The target was a nuclear transport factor 2 family protein from Corallibacter.

Target sequence: MDSKSVVQNYYNSNIEEITGNLNTFFHEDCCLHWNSSKGFLVLGFKELETFFNDLSSSYKQIRTEISHLLQEDNFVTTRYTTYGNTIENEDEEIALAHYMSIWEVKEGKLYKGYEISQLADDYALKINSFAEIKI

Starting nanobody, numbered sequentially along its chain: QVKLEESGGGLVQAGGSLRLSCAASGSTLSRFPVGWFRQAPGKEREFVADIQPFTDDTYYADSVKGRFTIYRDNYKNTVYLQMNSLKPEDTAVYYCNAGSLVSTDDYWGQGTQVTVSS

Predicted starting complex, target first:
Amino acid sequence: MDSKSVVQNYYNSNIEEITGNLNTFFHEDCCLHWNSSKGFLVLGFKELETFFNDLSSSYKQIRTEISHLLQEDNFVTTRYTTYGNTIENEDEEIALAHYMSIWEVKEGKLYKGYEISQLADDYALKINSFAEIKI
Amino acid sequence: QVKLEESGGGLVQAGGSLRLSCAASGSTLSRFPVGWFRQAPGKEREFVADIQPFTDDTYYADSVKGRFTIYRDNYKNTVYLQMNSLKPEDTAVYYCNAGSLVSTDDYWGQGTQVTVSS
């Protein structure tokens, strides 16, 4: 499976599949550098386990709508928006956040990630190019 | 829904200490960036300190660095702000905030008053 397909499979997977099979998606020495609207985080394998466990306790599902998926060597750049249904309101899908991510793929798994996110509030949805990726 | 309740405010003399608590119900605080903000009368709300989820990395406003310490107790689902060497200019209503990393969900407590007398 080429590096582009590894990353695409990850974003197309349900949070339940990822949570239950983290070692299938992530290299054991993985590290995600995440610049979010709420701060900067560096998440290793153990921190990602906790993150996905918490995410699956809050959301019934999260759908990723990818606009761009580009590969050079073992690096894959994605531009996407996440949409989700909370457990409390599972019939309503809402826009969650916009992302740009770079993943280095190693041994068919996500190894090093570098991502930035912007929460999909009403202002962000109206005034940037993510407005063209409609809910 | 996440509900936040601040406590531990009060009247204290300059140079004294207080510990503020932000207790949550409805969800686990450990997955949120949790911050303390304060607002003095007639002023805008300002950032004081925060603690990141998963890593527990902390950040402080310059005005409180070295005097205040934020920390988390996951067993009690509570974030604390230890405030030492208090000054009259620390007088404000202190608010706890928990904001989601992955969505616009944003939760605020009602605030707790801290008054530092000279």

Nothing was measured: every structure and every effect on binding was predicted by a model.

## Round 1: Gly99

Tyrosine in place of Gly99 was predicted to make the binder less potent than its parent, the starting design. In CDR3, glycine had only grazed target Lys38, whereas tyrosine lay against it and hydrogen-bonded to its backbone. Other contacts formed too, but binder Asp106 lost its salt bridge to Lys38, and binder Pro33 and Val102 also gave up contacts. The ring probably disturbed more than it added, and the parent was kept.

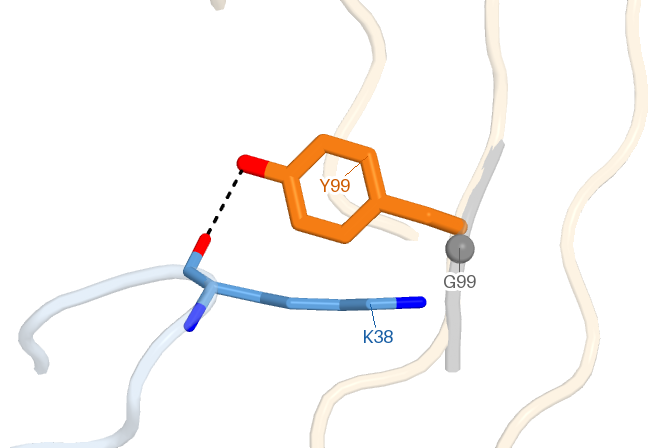
Tyrosine (orange) in place of Gly99 (gray), with target Lys38 (blue). These views use one predicted model apiece and draw its polar contacts as dashes; some don't hold up in repeat predictions, and the text doesn't count them.

## Round 2: Phe54

Valine in place of Phe54 was flagged in the predictions as probably looser than the parent. This CDR2 phenylalanine had rested on target Leu43, in a strand, and Glu47, Thr50 and Phe51, in a helix. Valine reached only Leu43 and Glu47, suggesting that it was too short to span the patch.

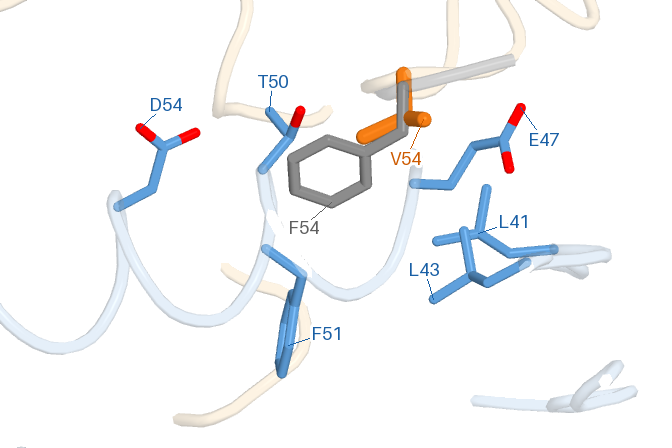
Valine in place of Phe54, with target Leu43, Glu47, Thr50 and Phe51.

## Round 3: Gly99

As far as predicted binding went, leucine in place of Gly99 was detrimental. Leucine met target Lys38 more fully than glycine had, and some contacts appeared elsewhere, but binder Arg31 lost its hydrogen bond to target Ser58. As with tyrosine, binder Pro33 parted from Lys38, so position 99 seemed to have little room for bulk.

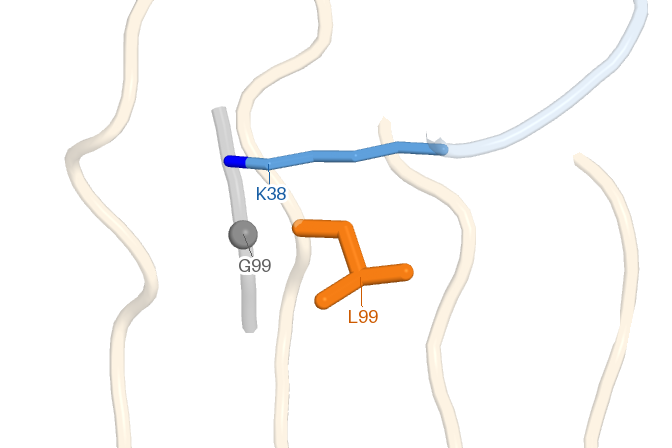
Leucine in place of Gly99, with target Lys38.

## Round 4: Thr104

With valine in place of Thr104, the binder was expected to bind about as strongly as the parent. Valine kept this CDR3 position's contact with target Asp121 and added target Leu119. The extra hydrophobic contact brought no evident benefit, and threonine stayed.

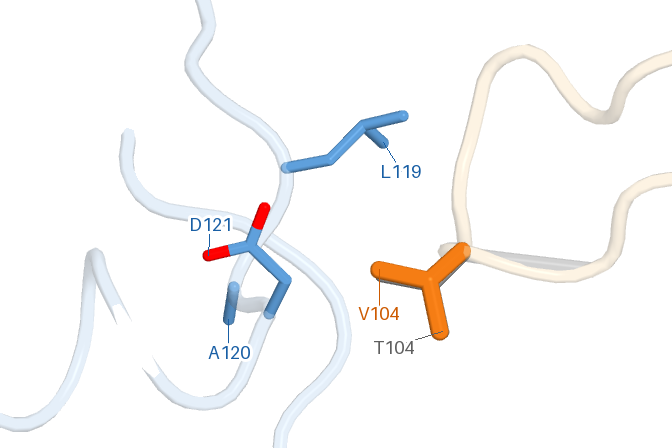
Valine in place of Thr104, with target Leu119, Ala120 and Asp121.

## Round 5: Phe54

Predicted affinity with tyrosine in place of Phe54 was improved. The ring still covered target Leu43, Glu47, Thr50 and Phe51, and the residue now also touched and hydrogen-bonded to the target's Asp54. A tyrosine hydroxyl is a good donor for a carboxylate, and it probably helped by adding that bond while preserving the aromatic fit. This design became the parent.

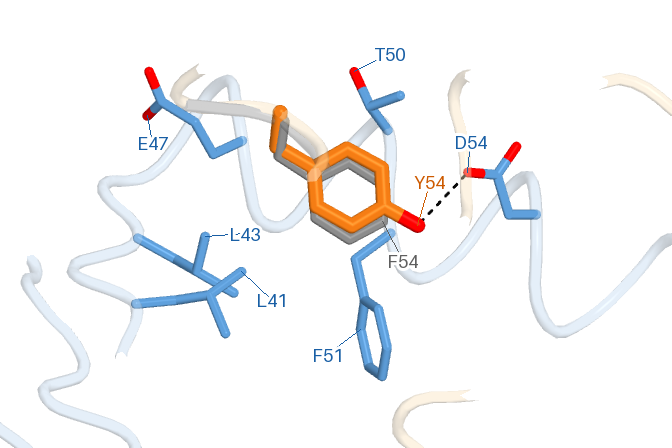
Tyrosine in place of Phe54, with target Leu43, Glu47, Thr50, Phe51 and Asp54.

## Round 6: Ser30 and Arg31

Glycine in place of Ser30, together with leucine in place of Arg31, was predicted to render the binder more potent. In CDR1, serine had made no lasting contact, and glycine only brushed target Asp54. Arginine had leaned on Asp54 and hydrogen-bonded to target Ser57 and Ser58, while leucine settled against target Phe51, Asp54 and Leu55. Covering the hydrophobic side of the helix may have outweighed the lost bonds, though neither swap was tested alone. Both were carried forward.

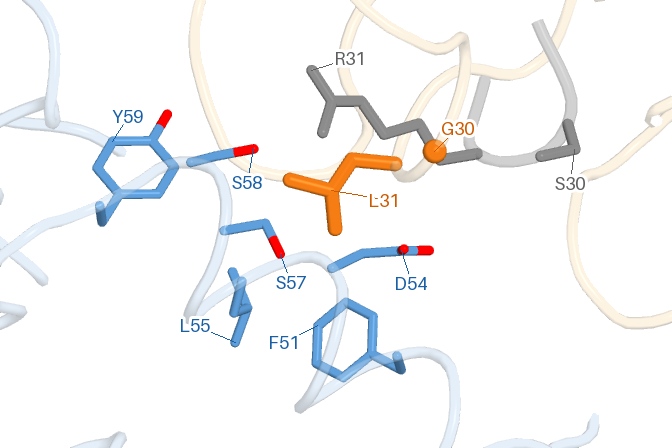
Glycine in place of Ser30 and leucine in place of Arg31, with target Phe51, Asp54, Leu55, Ser57 and Ser58.

## Round 7: Leu31 and Gln52

Threonine in place of Leu31, with tyrosine in place of Gln52, was flagged by the model as probably far looser than the parent. Threonine kept target Asp54 but lost Phe51 and Leu55. In CDR2, tyrosine preserved glutamine's hydrogen bond to the backbone of target Lys38 and spread over Lys38, Gly39 and Leu41. Lost hydrophobic cover, the bulkier ring or both could have been responsible.

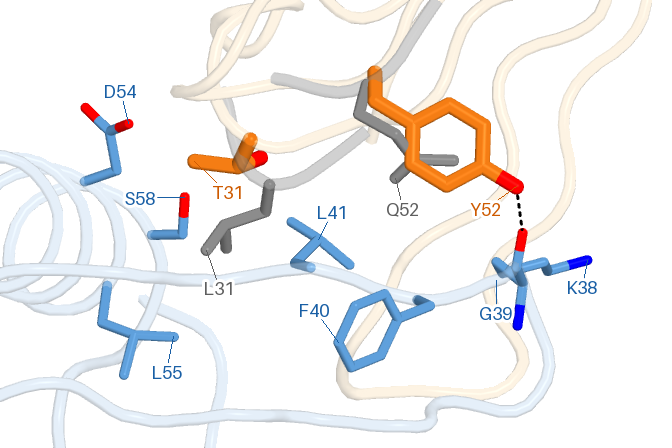
Threonine in place of Leu31 and tyrosine in place of Gln52, with target Lys38, Gly39, Leu41, Asp54 and Leu55.

## Round 8: Ser103

For modelled binding, isoleucine in place of Ser103 was severely detrimental. This CDR3 serine had hydrogen-bonded to target Tyr59, which isoleucine could only lean against. Despite new contacts elsewhere, binder Gln52 lost its bond to target Lys38, and binder Val102 left target Leu55. The site appeared to need a compact polar partner for Tyr59.

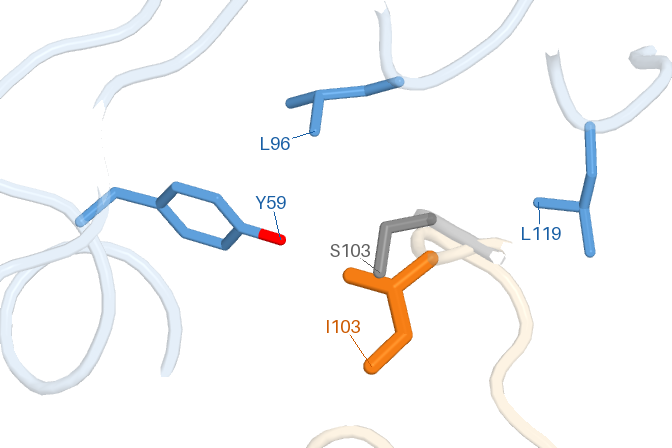
Isoleucine in place of Ser103, with target Tyr59, Leu96 and Leu119.

## Round 9: Val102

Given isoleucine in place of Val102, the binder was predicted to hold the target about as strongly as before. Both side chains reached from CDR3 to target Trp34, Phe51, Leu55 and Tyr59. This largely aromatic cluster apparently accepted an extra carbon without rewarding it, and valine stayed.

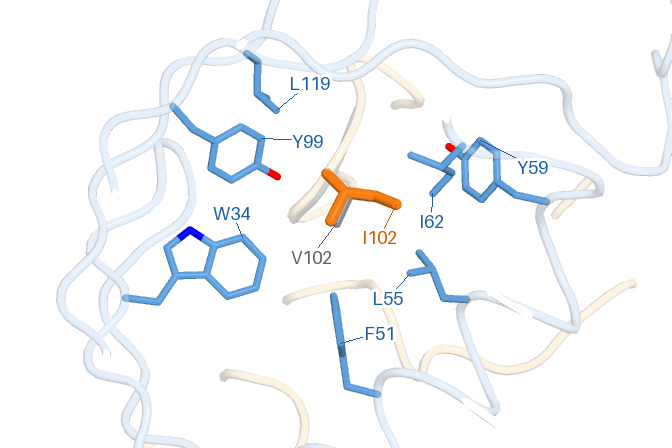
Isoleucine in place of Val102, with target Trp34, Phe51, Leu55 and Tyr59.

## Round 10: Thr104

Computed affinity with serine in place of Thr104 was essentially unaltered. Serine sat against target Asp121 as threonine had, suggesting that threonine's methyl group mattered little. The parent was retained.

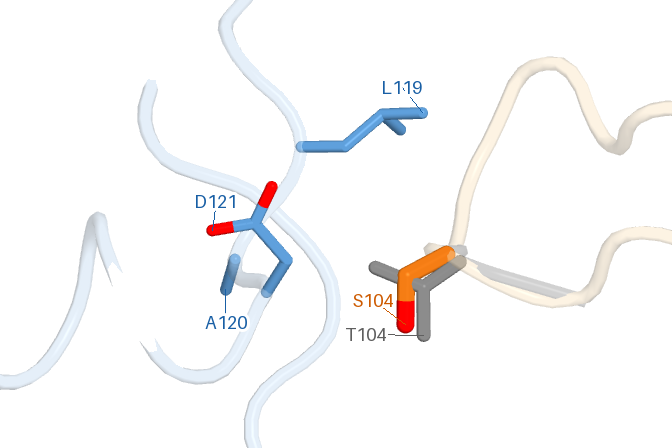
Serine in place of Thr104, with target Leu119, Ala120 and Asp121.

## Round 11: Leu101

Glycine in place of Leu101 was predicted to leave the binder far less potent. The CDR3 leucine had lain against Trp34 and Leu41 on the target's strands. The variant could not be placed reliably on the target, so its contacts were unknown. Glycine plausibly removed a hydrophobic anchor and made the loop more flexible.

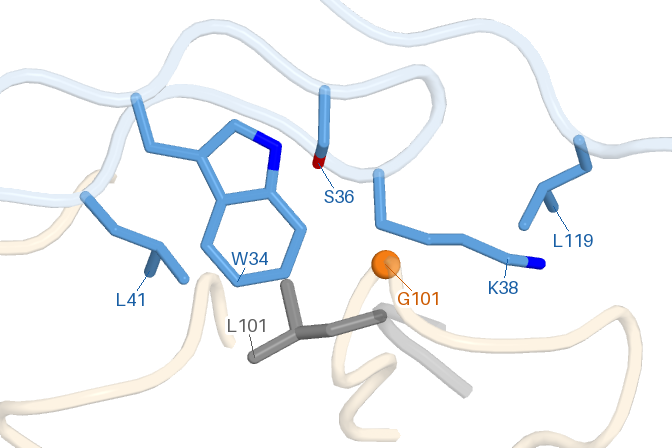
Glycine in place of Leu101, with target Trp34, Lys38 and Leu41.

## Round 12: Thr104

Aspartate in place of Thr104 was flagged as probably indistinguishable from the parent in predicted binding. It kept the contact with target Asp121 while bringing like charges close together. Such a pairing is usually unfavorable, and the contacts did not explain why it was tolerated. Threonine again stayed.

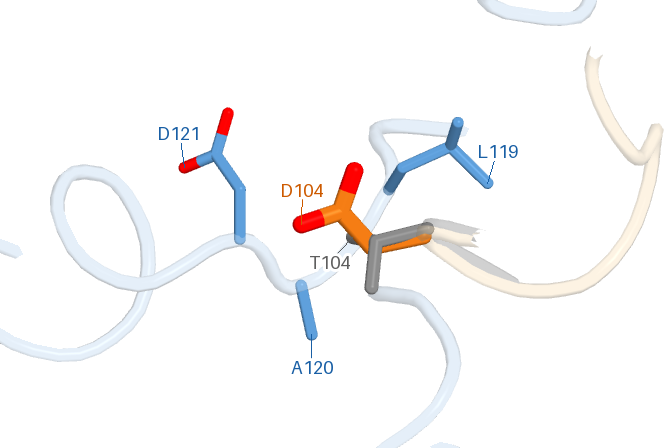
Aspartate in place of Thr104, with target Leu119, Ala120 and Asp121.

## Round 13: Tyr54

In terms of predicted binding, phenylalanine in place of Tyr54 was detrimental. The ring kept most of its neighbors and gained target Leu41, but lost its contact and hydrogen bond with target Asp54. Binder Val102 also slipped from target Trp34. This reversal of round 5 supported the value of the hydroxyl, now in a parent with a different CDR1.

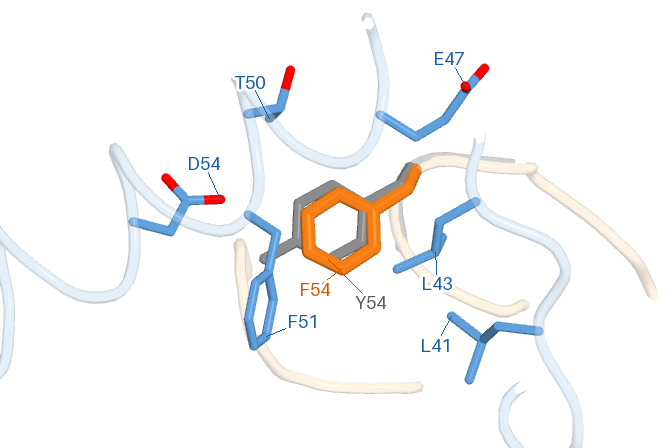
Phenylalanine in place of Tyr54, with target Leu41, Leu43, Glu47, Thr50, Phe51 and Asp54.

## Round 14: Leu31 and Pro33

With isoleucine in place of Leu31 and tyrosine in place of Pro33, the binder was expected to bind about as strongly as the parent. Isoleucine held target Phe51 and Asp54 but not Leu55, while tyrosine, like proline, met target Lys38. Binder Gln52 shifted its hydrogen bond along the target backbone from Lys38 to Phe40. These CDR1 swaps may each have been neutral or may have cancelled out, and neither was kept.

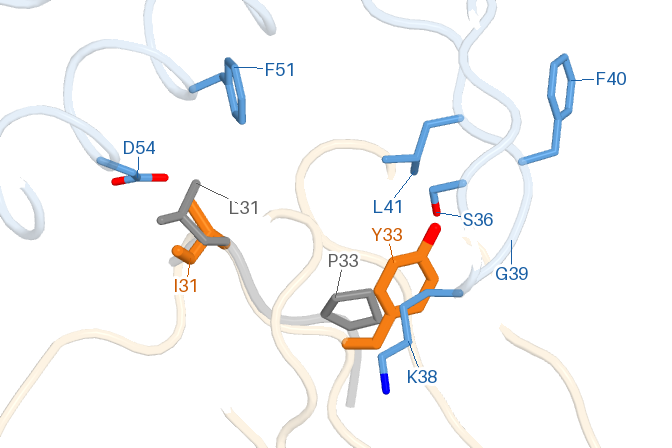
Isoleucine in place of Leu31 and tyrosine in place of Pro33, with target Lys38, Phe40, Phe51 and Asp54.

## Round 15: Val102

Modelled affinity with tyrosine in place of Val102 was badly compromised. Tyrosine kept target Phe51, Leu55 and Tyr59 and hydrogen-bonded to target Asp54, but lost Trp34. Binder Leu31 was separated from Phe51 and Leu55, and binder Tyr54 no longer nestled against Asp54. Where valine and isoleucine had fitted, the large ring probably crowded its neighbors off the helix.

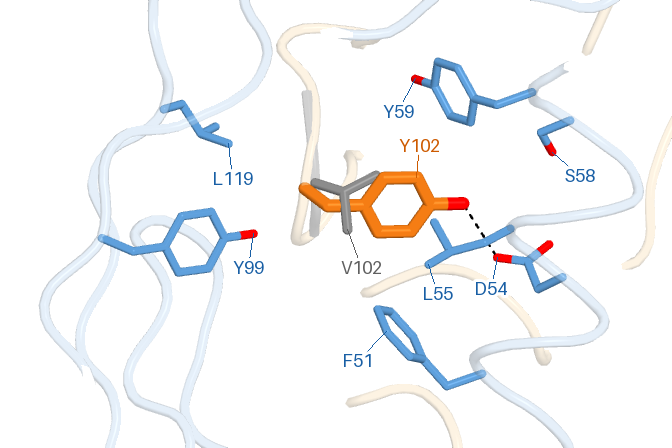
Tyrosine in place of Val102, with target Phe51, Asp54, Leu55 and Tyr59.

## Round 16: Ser100 and Thr104

Asparagine in place of Ser100, along with serine in place of Thr104, was predicted to make the binder less potent. In CDR3, Ser100 had only skimmed target Lys38 and Leu119, and asparagine added a faint touch on target Tyr59. Binder position 104 stayed against target Asp121. Because serine there had been neutral alone in round 10, asparagine was the likelier cause, though its contacts did not show why.

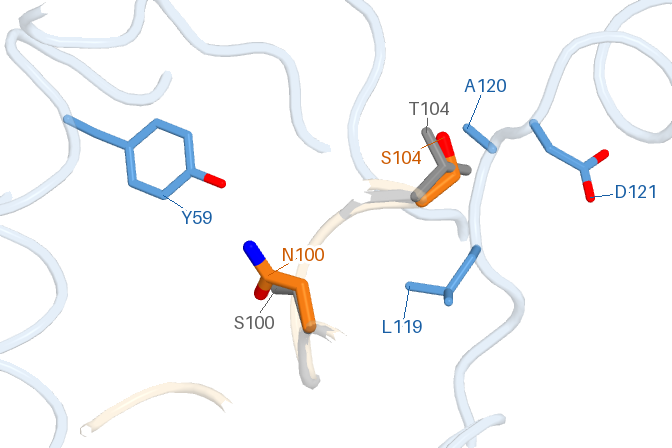
Asparagine in place of Ser100 and serine in place of Thr104, with target Tyr59, Leu119 and Asp121.

## Round 17: Ser103

Asparagine in place of Ser103 was flagged in the predictions as probably level with the parent. It kept the hydrogen bond to target Tyr59 and reached target Leu96, while binder Val102 lost target Trp34. Set beside isoleucine in round 8, this suggested that the bond mattered more than which side chain supplied it. Serine stayed.

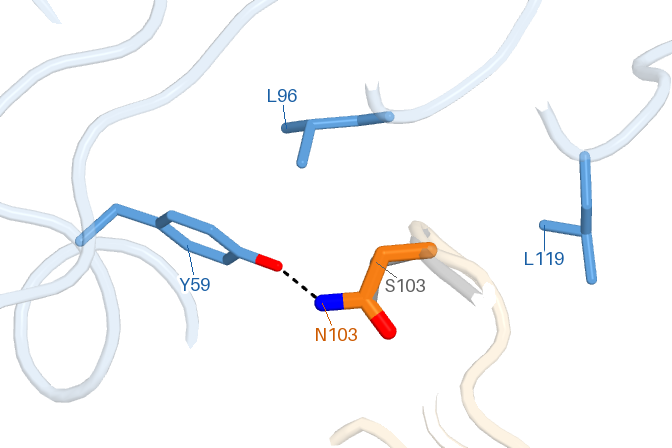
Asparagine in place of Ser103, with target Tyr59, Leu96 and Leu119.

## Round 18: Pro33

As far as computed binding went, leucine in place of Pro33 was beneficial. Leucine rested against target Lys38 as proline had, and binder Leu101 now joined it there. The leucines may have enclosed the lysine's hydrocarbon stem more snugly. That explanation was tentative, since the same Leu101 contact had appeared in designs that fared worse. The swap was kept.

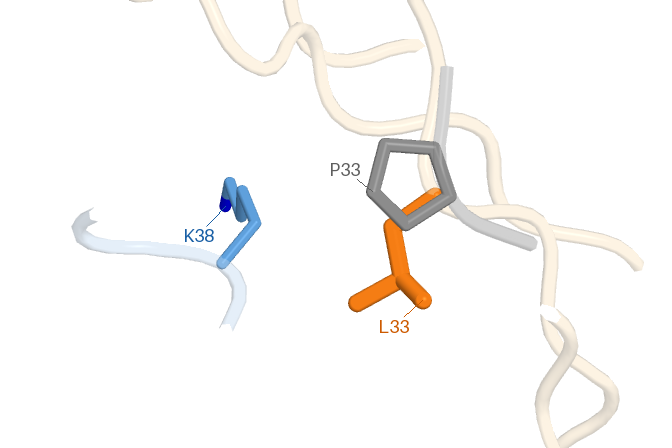
Leucine in place of Pro33, with target Lys38.

## What the predictions favored

The best design came from round 18 and was predicted to bind far better than the starting nanobody. It carried glycine in place of Ser30, leucine in place of Arg31, leucine in place of Pro33 and tyrosine in place of Phe54.

Final sequence: QVKLEESGGGLVQAGGSLRLSCAASGSTLGLFLVGWFRQAPGKEREFVADIQPYTDDTYYADSVKGRFTIYRDNYKNTVYLQMNSLKPEDTAVYYCNAGSLVSTDDYWGQGTQVTVSS

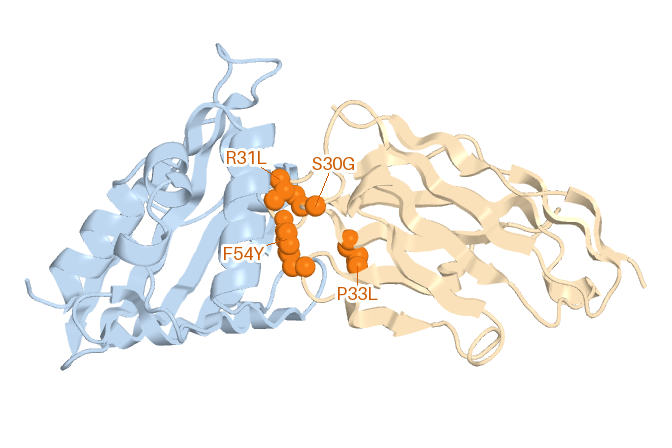
The final complex, with the target in pale blue, the binder in pale orange and the side chains changed from the start as orange spheres.

The predictions favored a hydrophobic center of moderately sized side chains. Binder Leu101 covered target Trp34, Lys38 and Leu41, and valine or isoleucine at binder position 102 met target Phe51, Leu55 and Tyr59. Binder Leu33 lay against target Lys38, while binder Leu31, favored as a pair with Gly30, lined the target helix.

Around that center, they favored well-placed polar groups: tyrosine at binder position 54 for target Asp54, and serine or asparagine at 103 for target Tyr59. Binder Gln52 and Asp106 held target Lys38 through its backbone and its charge, respectively, though neither was varied alone. Position 104 accepted threonine, valine, serine and aspartate about equally.

The changes to avoid, by these predictions, were bulk at binder position 99, a short side chain at 54, glycine at 101, a large ring at 102 and a nonpolar residue at 103. The same went for Thr31 paired with Tyr52, and probably for asparagine at 100. A new contact tended to be a poor trade when it displaced those the neighboring residues already made.